User: Two sequences to start from. The target is a DUF1127 domain-containing protein from Rhodobacterales, which may be one domain of a longer chain: MATLTQTSPIAARPGRLNRITSDMRARFTRWQTYRRTFNELQALSGRELNDLGLSRSAIRSVALDAAYGHRD
The binder is an antibody Fv, heavy chain then light chain: VH: QVQLVESGGGSVQPGRSLRLSCEASGFTFSDYAMHWVRQPPGKGLEWVSSISYDGSTTAYADSVKGRFTISRDNARNSLYLQMNSLRLEDTAFYYCAKGGGPGQRYSDRIDYWGQGTLVTVSS VL: QSVLTQPPSASGTPGQRVTISCSGSSSNTGAFNVYWYQQLPGTAPKLLIYRNNRRASGVPDRFSGSRSGTSASLAISGLRSEDEADYYCAAADLSRGITLVFGTGTKVTVL

Predicted starting complex, target first:
């Protein structure tokens, strides 16, 4: 479960600059999630991957899905 | 025969701390990843934390991240869970659980469970 | 937090076949092996099925598992009174790094 950060309702919407900065931070966070997930799965042994039910060739696809959501 | 014996449970007030221990026998403890899994009375299982065979990698559920710390002492065949800033929702039986496959840093398989120790957080 | 969805209960008479579904997502049951645990009343869980469809040591062959897409299923054929227990599926999950997730649990009642 994500930690719920309490945000007070605000009467005004964030400015344009705050939204751009938030979008850039979100994109970077997704990329970091992809890199971390890929590296963690790639470092696993063949036995570890087999126990997870994951082939080494599927690691990139799984890491992309984890970071960016399912891609049909 | 694999045995996992948890201890350290009890009743505490919110905001206090407890340290759970799990003594392992019947297998080469230092070869296996270990887990803590909890179960509120009358409710379902919830994964809490995992630790690799050598202690180098840990993972936590979001609900406990920053408050709980998993650790192990392979020389003593012991697994620990330090629980700080306890909340009412942390009330549960806490199970020590042995992962599968020797030498794995990550294991999603639980081969054996202890009998659990009860943690009650109440005012 | 991610959770695998199971029906809260299932029931049958002795000899019947009971199935329990486990519904996840592409970040867990869609990507990884599914495990099943049996918890008899008043006891700790024990491993029942591993790697989707393999029975743990000592588990009768009337227990079987399968996995397809993002869903998994546990089947109990020839239901017996001693099968009355809670059943949980579990899998790895990648939504926040590599973590472990359990199903909501299914109470099986033998009528």
Where on the target does the binder sit, and how far can the answers be trusted?

Expert: The site is mostly helical. Its helix residues are target Thr33, Arg36, Thr37, Glu40, Leu41, Ala43, Arg47, Glu48, Asn50, Asp51, Leu52, Val62 and Ala66, with Leu44, Ser45, Gly53 and Leu54 in loops. That makes greasy leucines and valines set among acidic and basic side chains. Structures and binding effects here are all computed, so they are plausible predictions and not measurements. The starting design has no reliable modelled placement on the target, so its contacts can't be described. Numbering runs sequentially along each chain.

User: Begin with one change in CDR-L1, light Tyr35→Phe. What does losing the hydroxyl do?

Expert: With no dependable placement, what Tyr35 touches is unknown. The mutant is expected to leave affinity about where it was, so the starting design stays the best design so far. Phe35 has no reliable placement either, and the contacts can't say why the hydroxyl seems not to matter here.

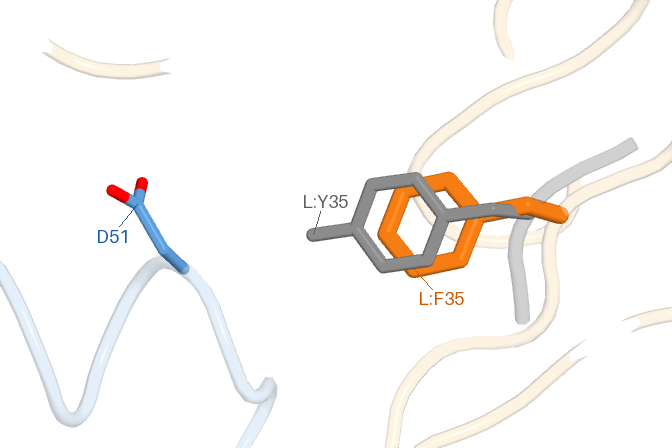
Close-up of light Tyr35→Phe, with the old side chain in gray, the new one in orange and target Asp51 in blue. Dashes in these pictures mark polar contacts in a single prediction; a bond that most other predictions lack is treated as absent in the text.

User: Now four light-chain changes together on the starting design: Ser26→Gly/Tyr35→Phe in CDR-L1 and Ala92→Ser/Gly97→Asp in CDR-L3.

Expert: None of the four old residues has a contact that can be trusted. This mutant is expected to reduce affinity and is set aside. Tyr35→Phe alone was neutral, so the harm more likely involves the other three, perhaps the negative charge of Asp97 on a site rich in acids. The model doesn't separate them.

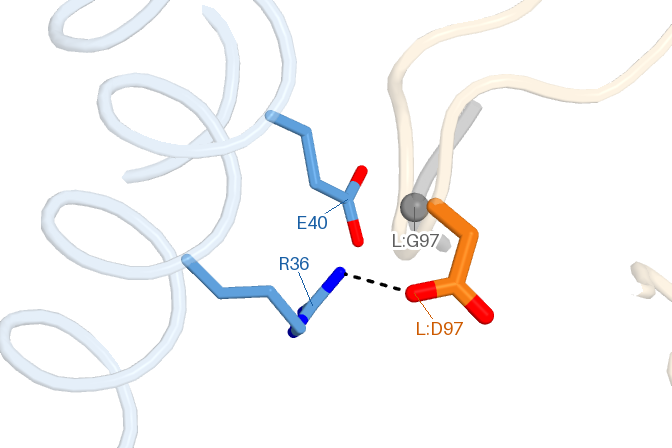
Close-up of light Gly97→Asp, with target Arg36 and Glu40 drawn.

User: What if position 97 gets a polar but uncharged side chain, light Gly97→Gln, as a single change?

Expert: Gly97 offers no side chain, and its surroundings are still unresolved. Affinity is expected to stay much the same, and the starting design is kept. Gln97 gains no contact that can be relied on. A neutral side chain seems tolerated, though that is a thin inference without a settled pose.

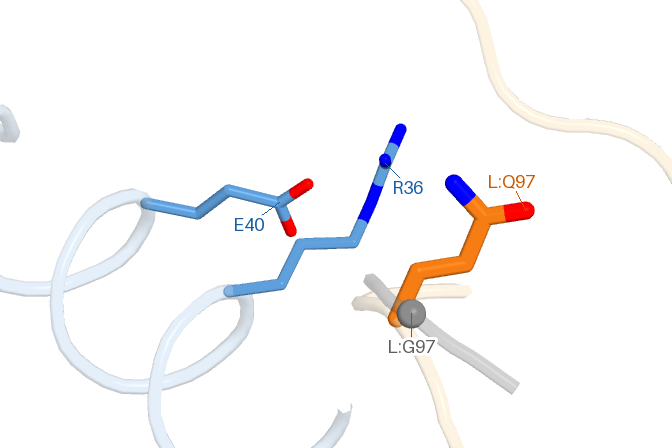
Close-up of light Gly97→Gln, with target Arg36 and Glu40 drawn.

User: Back in CDR-L1, take light Phe32→Glu alone. That swaps an aromatic ring for a negative charge.

Expert: Phe32 has no established partner in the model. The change is expected to reduce affinity, and it isn't carried forward. Glu32 finds no reliable position either. A likely reason is that a charged side chain suits the nonpolar part of this site poorly.

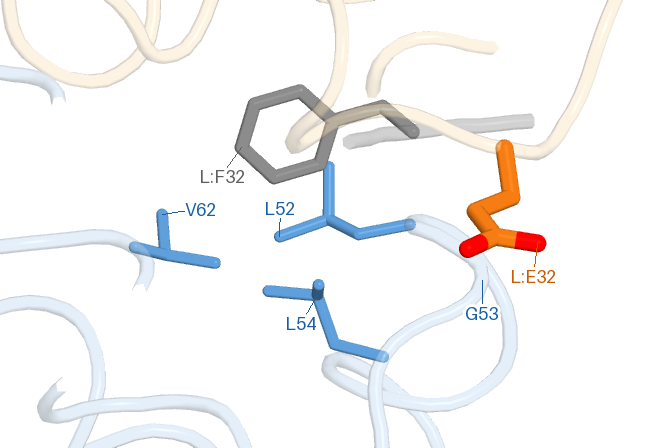
Close-up of light Phe32→Glu, with target Leu52, Gly53, Leu54 and Val62 drawn.

User: Next, a spread of changes on the starting design: heavy Arg105→Glu in CDR-H3, with light Ser26→Thr/Asn33→Tyr in CDR-L1 and light Arg96→Leu in CDR-L3.

Expert: The old contacts are again undefined. Lower affinity is expected for this mutant, so the starting design remains the reference. Two arginines disappear and one becomes acidic, which may be unhelpful against a target surface carrying Glu40, Glu48 and Asp51. Asn33→Tyr also adds bulk, and nothing here tells the four changes apart.

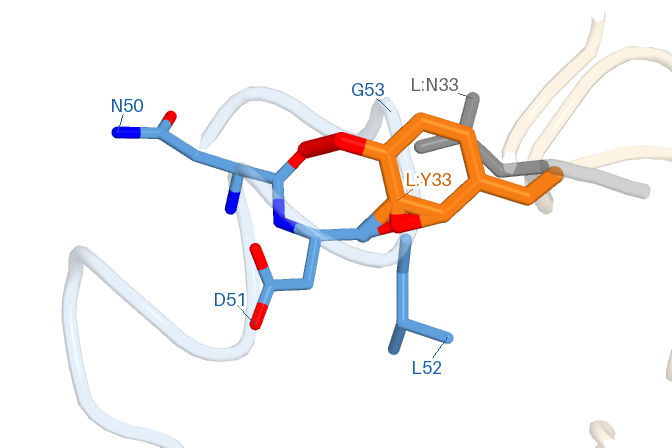
Close-up of light Asn33→Tyr, with target Asn50, Asp51, Leu52 and Gly53 drawn.

User: And a greasier set: heavy Tyr106→Leu in CDR-H3, light Arg51→Ser in CDR-L2, and light Leu94→Ile/Gly97→Ile in CDR-L3?

Expert: None of these four starting residues has a trustworthy contact. The predicted affinity barely moves, and the starting design stays in place. The model gives no settled pose for the mutant, so it can't show whether the changes are each harmless or offset one another.

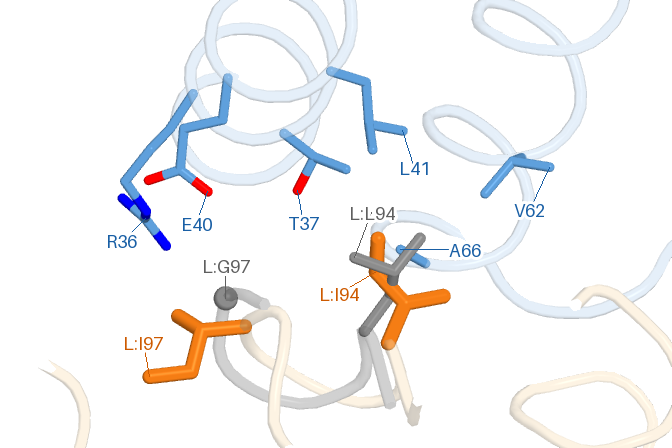
Close-up of light Leu94→Ile and Gly97→Ile, with target Arg36, Thr37, Glu40, Leu41, Val62 and Ala66 drawn.

User: Try one change in each chain: heavy Asp108→Phe in CDR-H3 with light Phe32→Leu in CDR-L1.

Expert: Asp108 and Phe32 both start without a defined partner. Together the changes are expected to enhance affinity, and this mutant becomes the best design so far. Heavy Phe108 now rests against target Leu52, while light Leu32 meets Leu52 and Leu54. Nonpolar side chains facing target leucines is a sensible reason, but the pair was made together, so neither change can claim the gain.

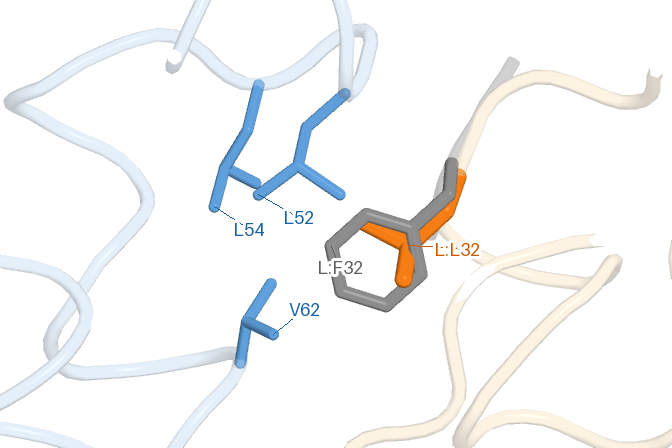
Close-up of light Phe32→Leu, with target Leu52, Leu54 and Val62 drawn.

User: On that new best, what about light Ser26→Arg in CDR-L1? The target has acids nearby.

Expert: Ser26 makes no lasting contact with the target. Arg26 does pick up a salt bridge, to target Asp65, yet the mutant is expected to bind about as well as before and isn't adopted. One possible reason is that a charge pair exposed to water often adds little.

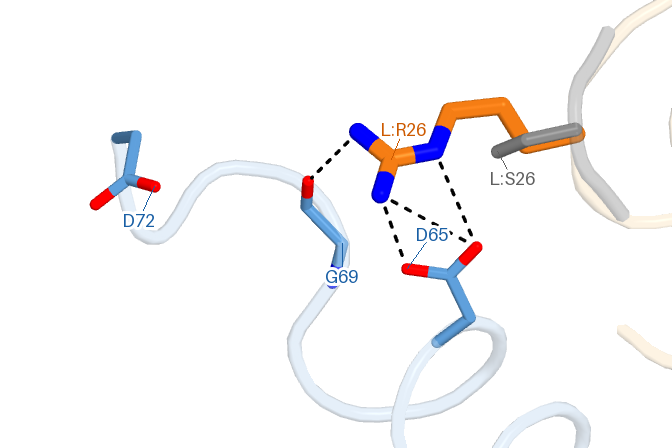
Close-up of light Ser26→Arg, with target Asp65, Gly69 and Asp72 drawn.

User: Consider light Asn33→Gln in CDR-L1 together with light Ser95→Glu in CDR-L3.

Expert: Asn33 is busy: its side chain hydrogen-bonds to the backbone of target Asn50 and Asp51, its own backbone bonds to that of Leu52, and it also lies against Leu52. Ser95 only grazes Thr33 and Ala66. The mutant is expected to reduce affinity, and the model loses its confident placement. Gln is longer than Asn and may not fit the same bonds, but Glu95 adds a charge at the same time, so the blame is shared.

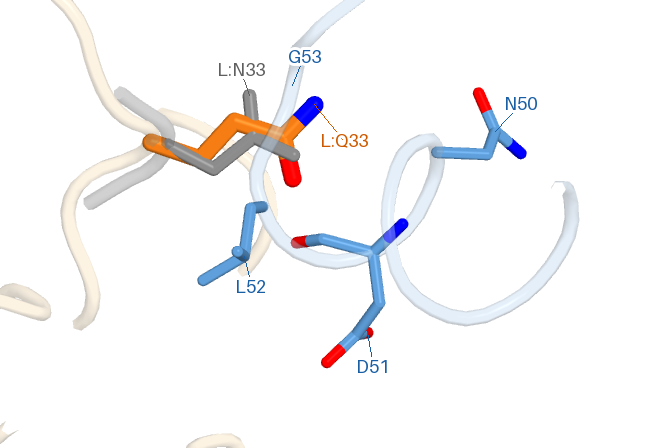
Close-up of light Asn33→Gln, with target Asn50, Asp51, Leu52 and Gly53 drawn.

User: Now two trims, heavy Tyr106→Val in CDR-H3 and light Ile98→Val in CDR-L3.

Expert: Tyr106 leans on target Leu44, and its backbone bonds to Glu48. Ile98 bonds to Glu40 through its backbone and sits against Glu40 and Leu41. No real shift in affinity is expected, so the best design so far is unchanged. Both valines keep those contacts, and light Leu94 additionally touches Thr37. The smaller side chains apparently suffice.

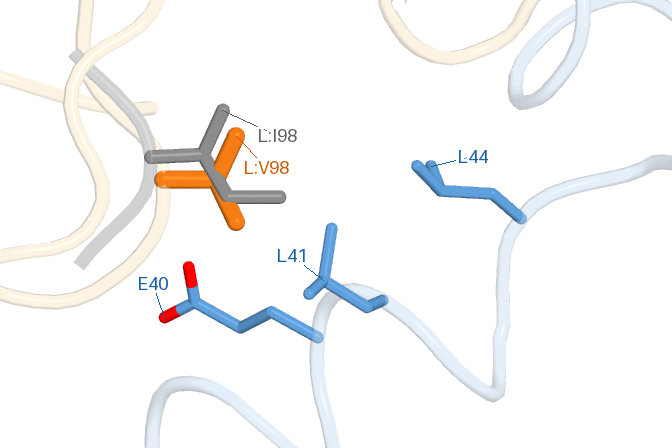
Close-up of light Ile98→Val, with target Glu40, Leu41 and Leu44 drawn.

User: Keep light Ile98→Val, but combine it with heavy Thr57→Gln in CDR-H2 and light Ala31→Val in CDR-L1, leaving heavy Tyr106 alone.

Expert: Thr57 has no steady partner, Ala31 just brushes Gly53 and Val62, and Ile98 is placed as before. This mutant is expected to enhance affinity and becomes the best design so far. Gln57 makes slight contact with Ala43, Val31 lightly meets Leu52, Gly53 and Leu54, and Val98 keeps its old contacts. Leu94 again reaches Thr37, but it did so in the previous mutant without a predicted benefit. The contacts therefore don't clearly explain the gain.

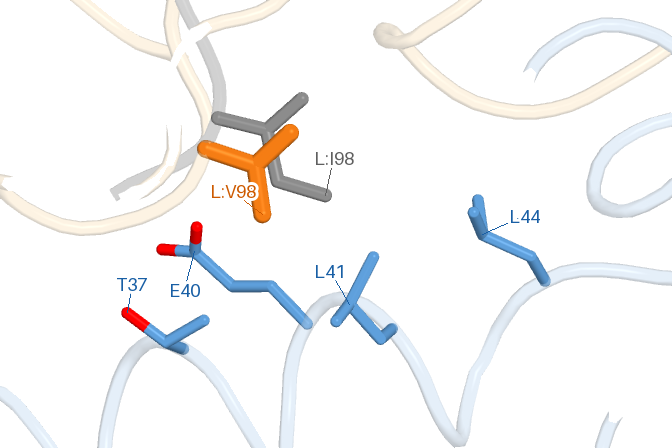
Close-up of light Ile98→Val, with target Thr37, Glu40, Leu41 and Leu44 drawn.

User: From there, two larger side chains in CDR-L3: light Leu94→Phe/Val98→Ile.

Expert: Leu94 bonds to Thr37 through its backbone and fits against Thr37, Leu41 and Val62. Val98 holds Glu40 by its backbone and lies on Glu40 and Leu41. The mutant is expected to reduce affinity by a large margin, with no credible pose left, and it is dropped. Ile98 served in earlier designs, so the bulk of Phe94 is the likelier problem, though it wasn't tested alone.

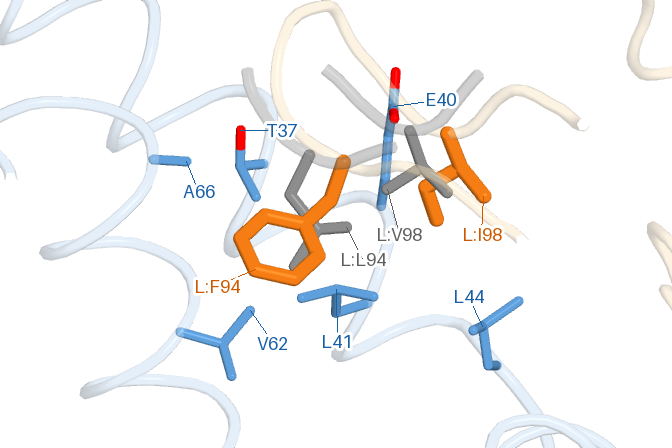
Close-up of light Leu94→Phe and Val98→Ile, with target Thr37, Glu40, Leu41, Leu44, Val62 and Ala66 drawn.

User: Four changes next: heavy Gln104→Glu/Tyr106→Val/Ser107→Arg in CDR-H3 and light Arg51→Glu in CDR-L2. The last one reverses a charge.

Expert: Gln104 lies on target Glu48, Tyr106 on Glu40 and Leu44, and Ser107 has no steady contact. Light Arg51 forms a salt bridge with Asp51. Even so, the mutant is expected to enhance affinity, and it becomes the best design so far. Glu104 now only skims Glu48, Val106 moves to Asp51, and Arg107 lightly touches Leu44, Glu48 and Asp51, while Glu51 has no steady partner. Elsewhere, light Val31 gains Val62 and light Tyr35 gains a hydrogen bond to Asp51, while light Leu32 gives up Leu52. A positive Arg107 near target acids may help, but the four changes can't be separated.

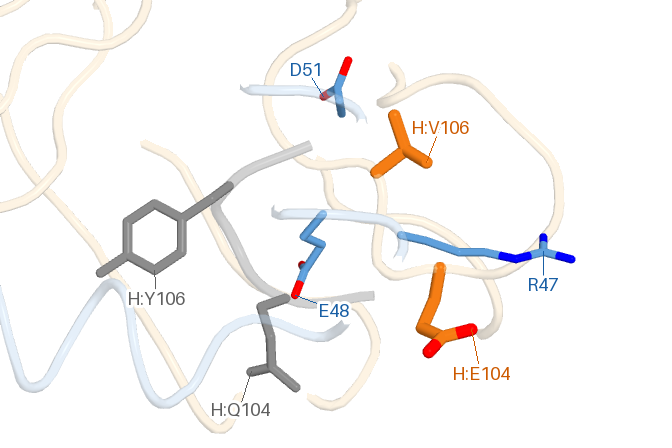
Close-up of heavy Tyr106→Val and Gln104→Glu, with the old binder laid onto the new pose and target Arg47, Glu48 and Asp51 drawn.

User: What about heavy Gly99→Pro, a single change near the start of CDR-H3?

Expert: Gly99 has no steady contact with the target, and neither does Pro99. The mutant is nevertheless expected to enhance affinity, and it replaces the best design so far. Direct contacts don't explain this. Proline is more rigid than glycine, so it may help by restraining the loop, which is only an inference.

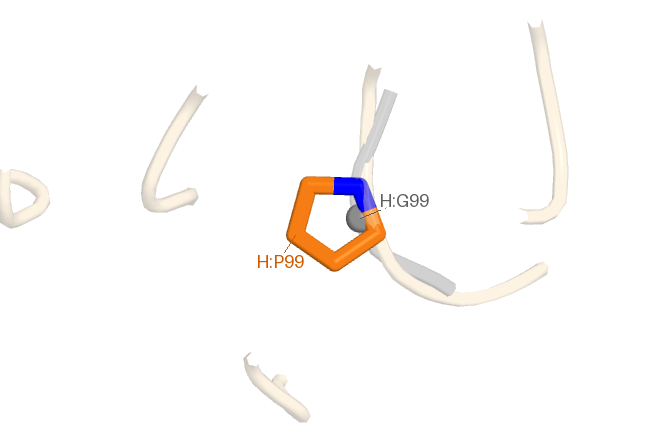
Close-up of heavy Gly99→Pro, where no target residue is close enough to be drawn.

User: With Pro99 in place, try heavy Arg107→Ser/Phe108→Leu in CDR-H3 plus light Leu32→Tyr in CDR-L1.

Expert: In this design Arg107 lies along Leu44 and Glu48 and forms a salt bridge with Glu48. Phe108 bonds to Asp51 through its backbone and covers Leu52, and light Leu32 sits on Leu54. The changes are expected to reduce affinity severely, and the confident pose disappears. Losing Arg107's charge is one plausible cause, but three contact residues changed at once.

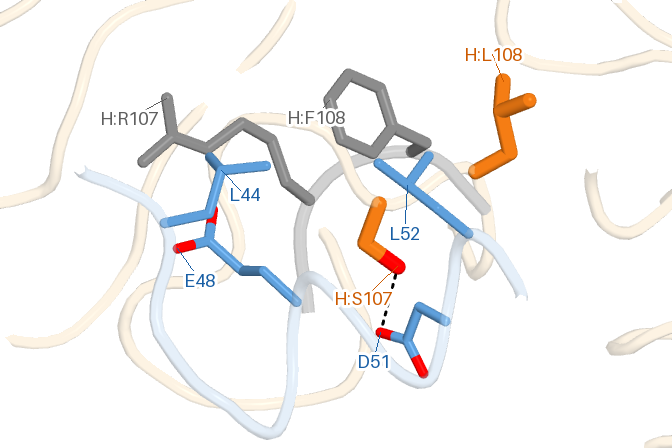
Close-up of heavy Arg107→Ser and Phe108→Leu, with target Leu44, Glu48, Asp51 and Leu52 drawn.

User: Then a gentle one on the same best design, heavy Val106→Ile in CDR-H3.

Expert: Val106 rests on target Asp51. Ile106 keeps that contact and adds Arg47, yet the predicted affinity is essentially level, so Val106 stays. The slightly larger nonpolar side chain is accommodated without an evident benefit.

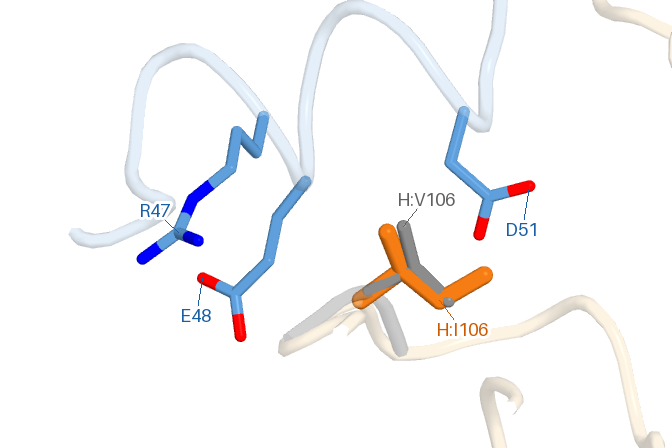
Close-up of heavy Val106→Ile, with target Arg47, Glu48 and Asp51 drawn.

User: And heavy Arg107→Ser/Phe108→Ile in CDR-H3 with light Asn33→Thr in CDR-L1?

Expert: Arg107 and Phe108 have the roles just described. Light Asn33 uses its side chain to bond to the backbone of Asp51, pairs backbone to backbone with Leu52, and lies against Leu52. A large drop in affinity is expected, so the mutant isn't kept. Thr33 retains all of Asn33's contacts, and Ile108 still covers Leu52 but without the backbone bond to Asp51. Ser107 has no steady contact. Heavy Val106 swaps Asp51 for Leu44, and light Tyr35 loses its hydrogen bond and packing at Asp51. The lost Arg107 salt bridge is a reasonable suspect, not an isolated cause.

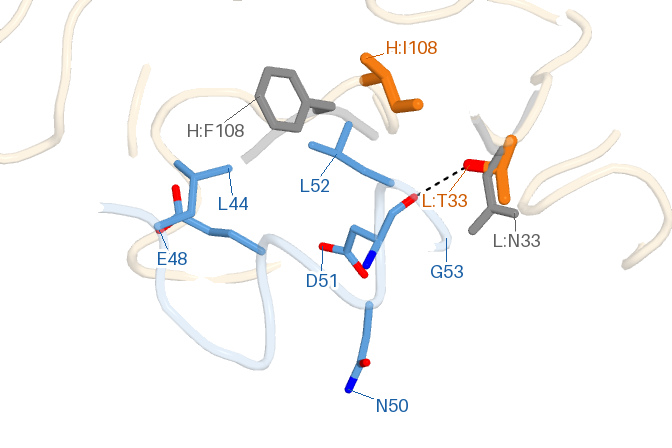
Close-up of light Asn33→Thr and heavy Phe108→Ile, with target Leu44, Glu48, Asn50, Asp51, Leu52 and Gly53 drawn.

User: Which design comes out best overall?

Expert: The one that gained heavy Gly99→Pro. It is predicted to bind far better than the starting design, with a confident modelled interface. Its sequence, heavy chain then light chain: VH: QVQLVESGGGSVQPGRSLRLSCEASGFTFSDYAMHWVRQPPGKGLEWVSSISYDGSQTAYADSVKGRFTISRDNARNSLYLQMNSLRLEDTAFYYCAKPGGPGERVRFRIDYWGQGTLVTVSS VL: QSVLTQPPSASGTPGQRVTISCSGSSSNTGVLNVYWYQQLPGTAPKLLIYENNRRASGVPDRFSGSRSGTSASLAISGLRSEDEADYYCAAADLSRGVTLVFGTGTKVTVL

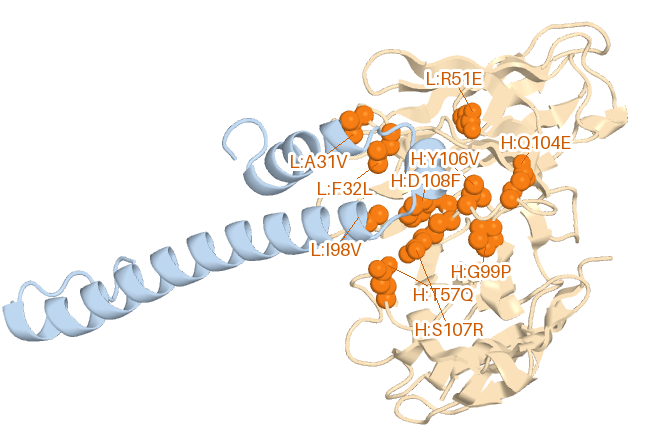
The whole final complex, with the target in pale blue, the binder in pale orange and the side chains that differ from the start as orange spheres.

User: So what does this target want from a binder?

Expert: The predictions favor nonpolar side chains over the target's leucines and valine. Heavy Phe108 covers Leu52, light Leu32 meets Leu54, light Val31 meets Val62, and light Leu94 fits among Thr37, Leu41 and Val62. At light 32, Glu alone was unfavorable, and Tyr appeared only in a mutant that fared far worse. At light 94, a medium-sized aliphatic looks safest: Ile sat in a neutral mutant, Phe in a very poor one.

They also favor a positive side chain at heavy 107, facing Glu48. Both mutants that removed Arg107 fell sharply, but both changed Phe108 too, so the two remain entangled. Not every salt bridge pays: light Arg26 gained one without benefit, and light Arg51 lost one within an improved mutant.

Around Asp51 and Leu52, light Asn33 supplies hydrogen bonds. Tyr and Gln there came with losses, always alongside other changes, and Thr kept the contacts within a poor mutant. Keeping Asn is the cautious choice. Light Tyr35 also bonds to Asp51, but Phe35 was tested only before there was a reliable pose, so the hydroxyl's value is open.

Some positions are forgiving. Heavy 106 accepts Val or Ile, and light 98 works as Val or Ile, with its backbone holding Glu40. Light 97 tolerates Gln, while Asp appeared only in a weaker mutant. Heavy Pro99 is favored without touching the target.

What to avoid is acid facing the nonpolar patch, extra bulk at light 94, and like charges: heavy Lys65 still sits close to target Arg36, a spot no mutant addresses.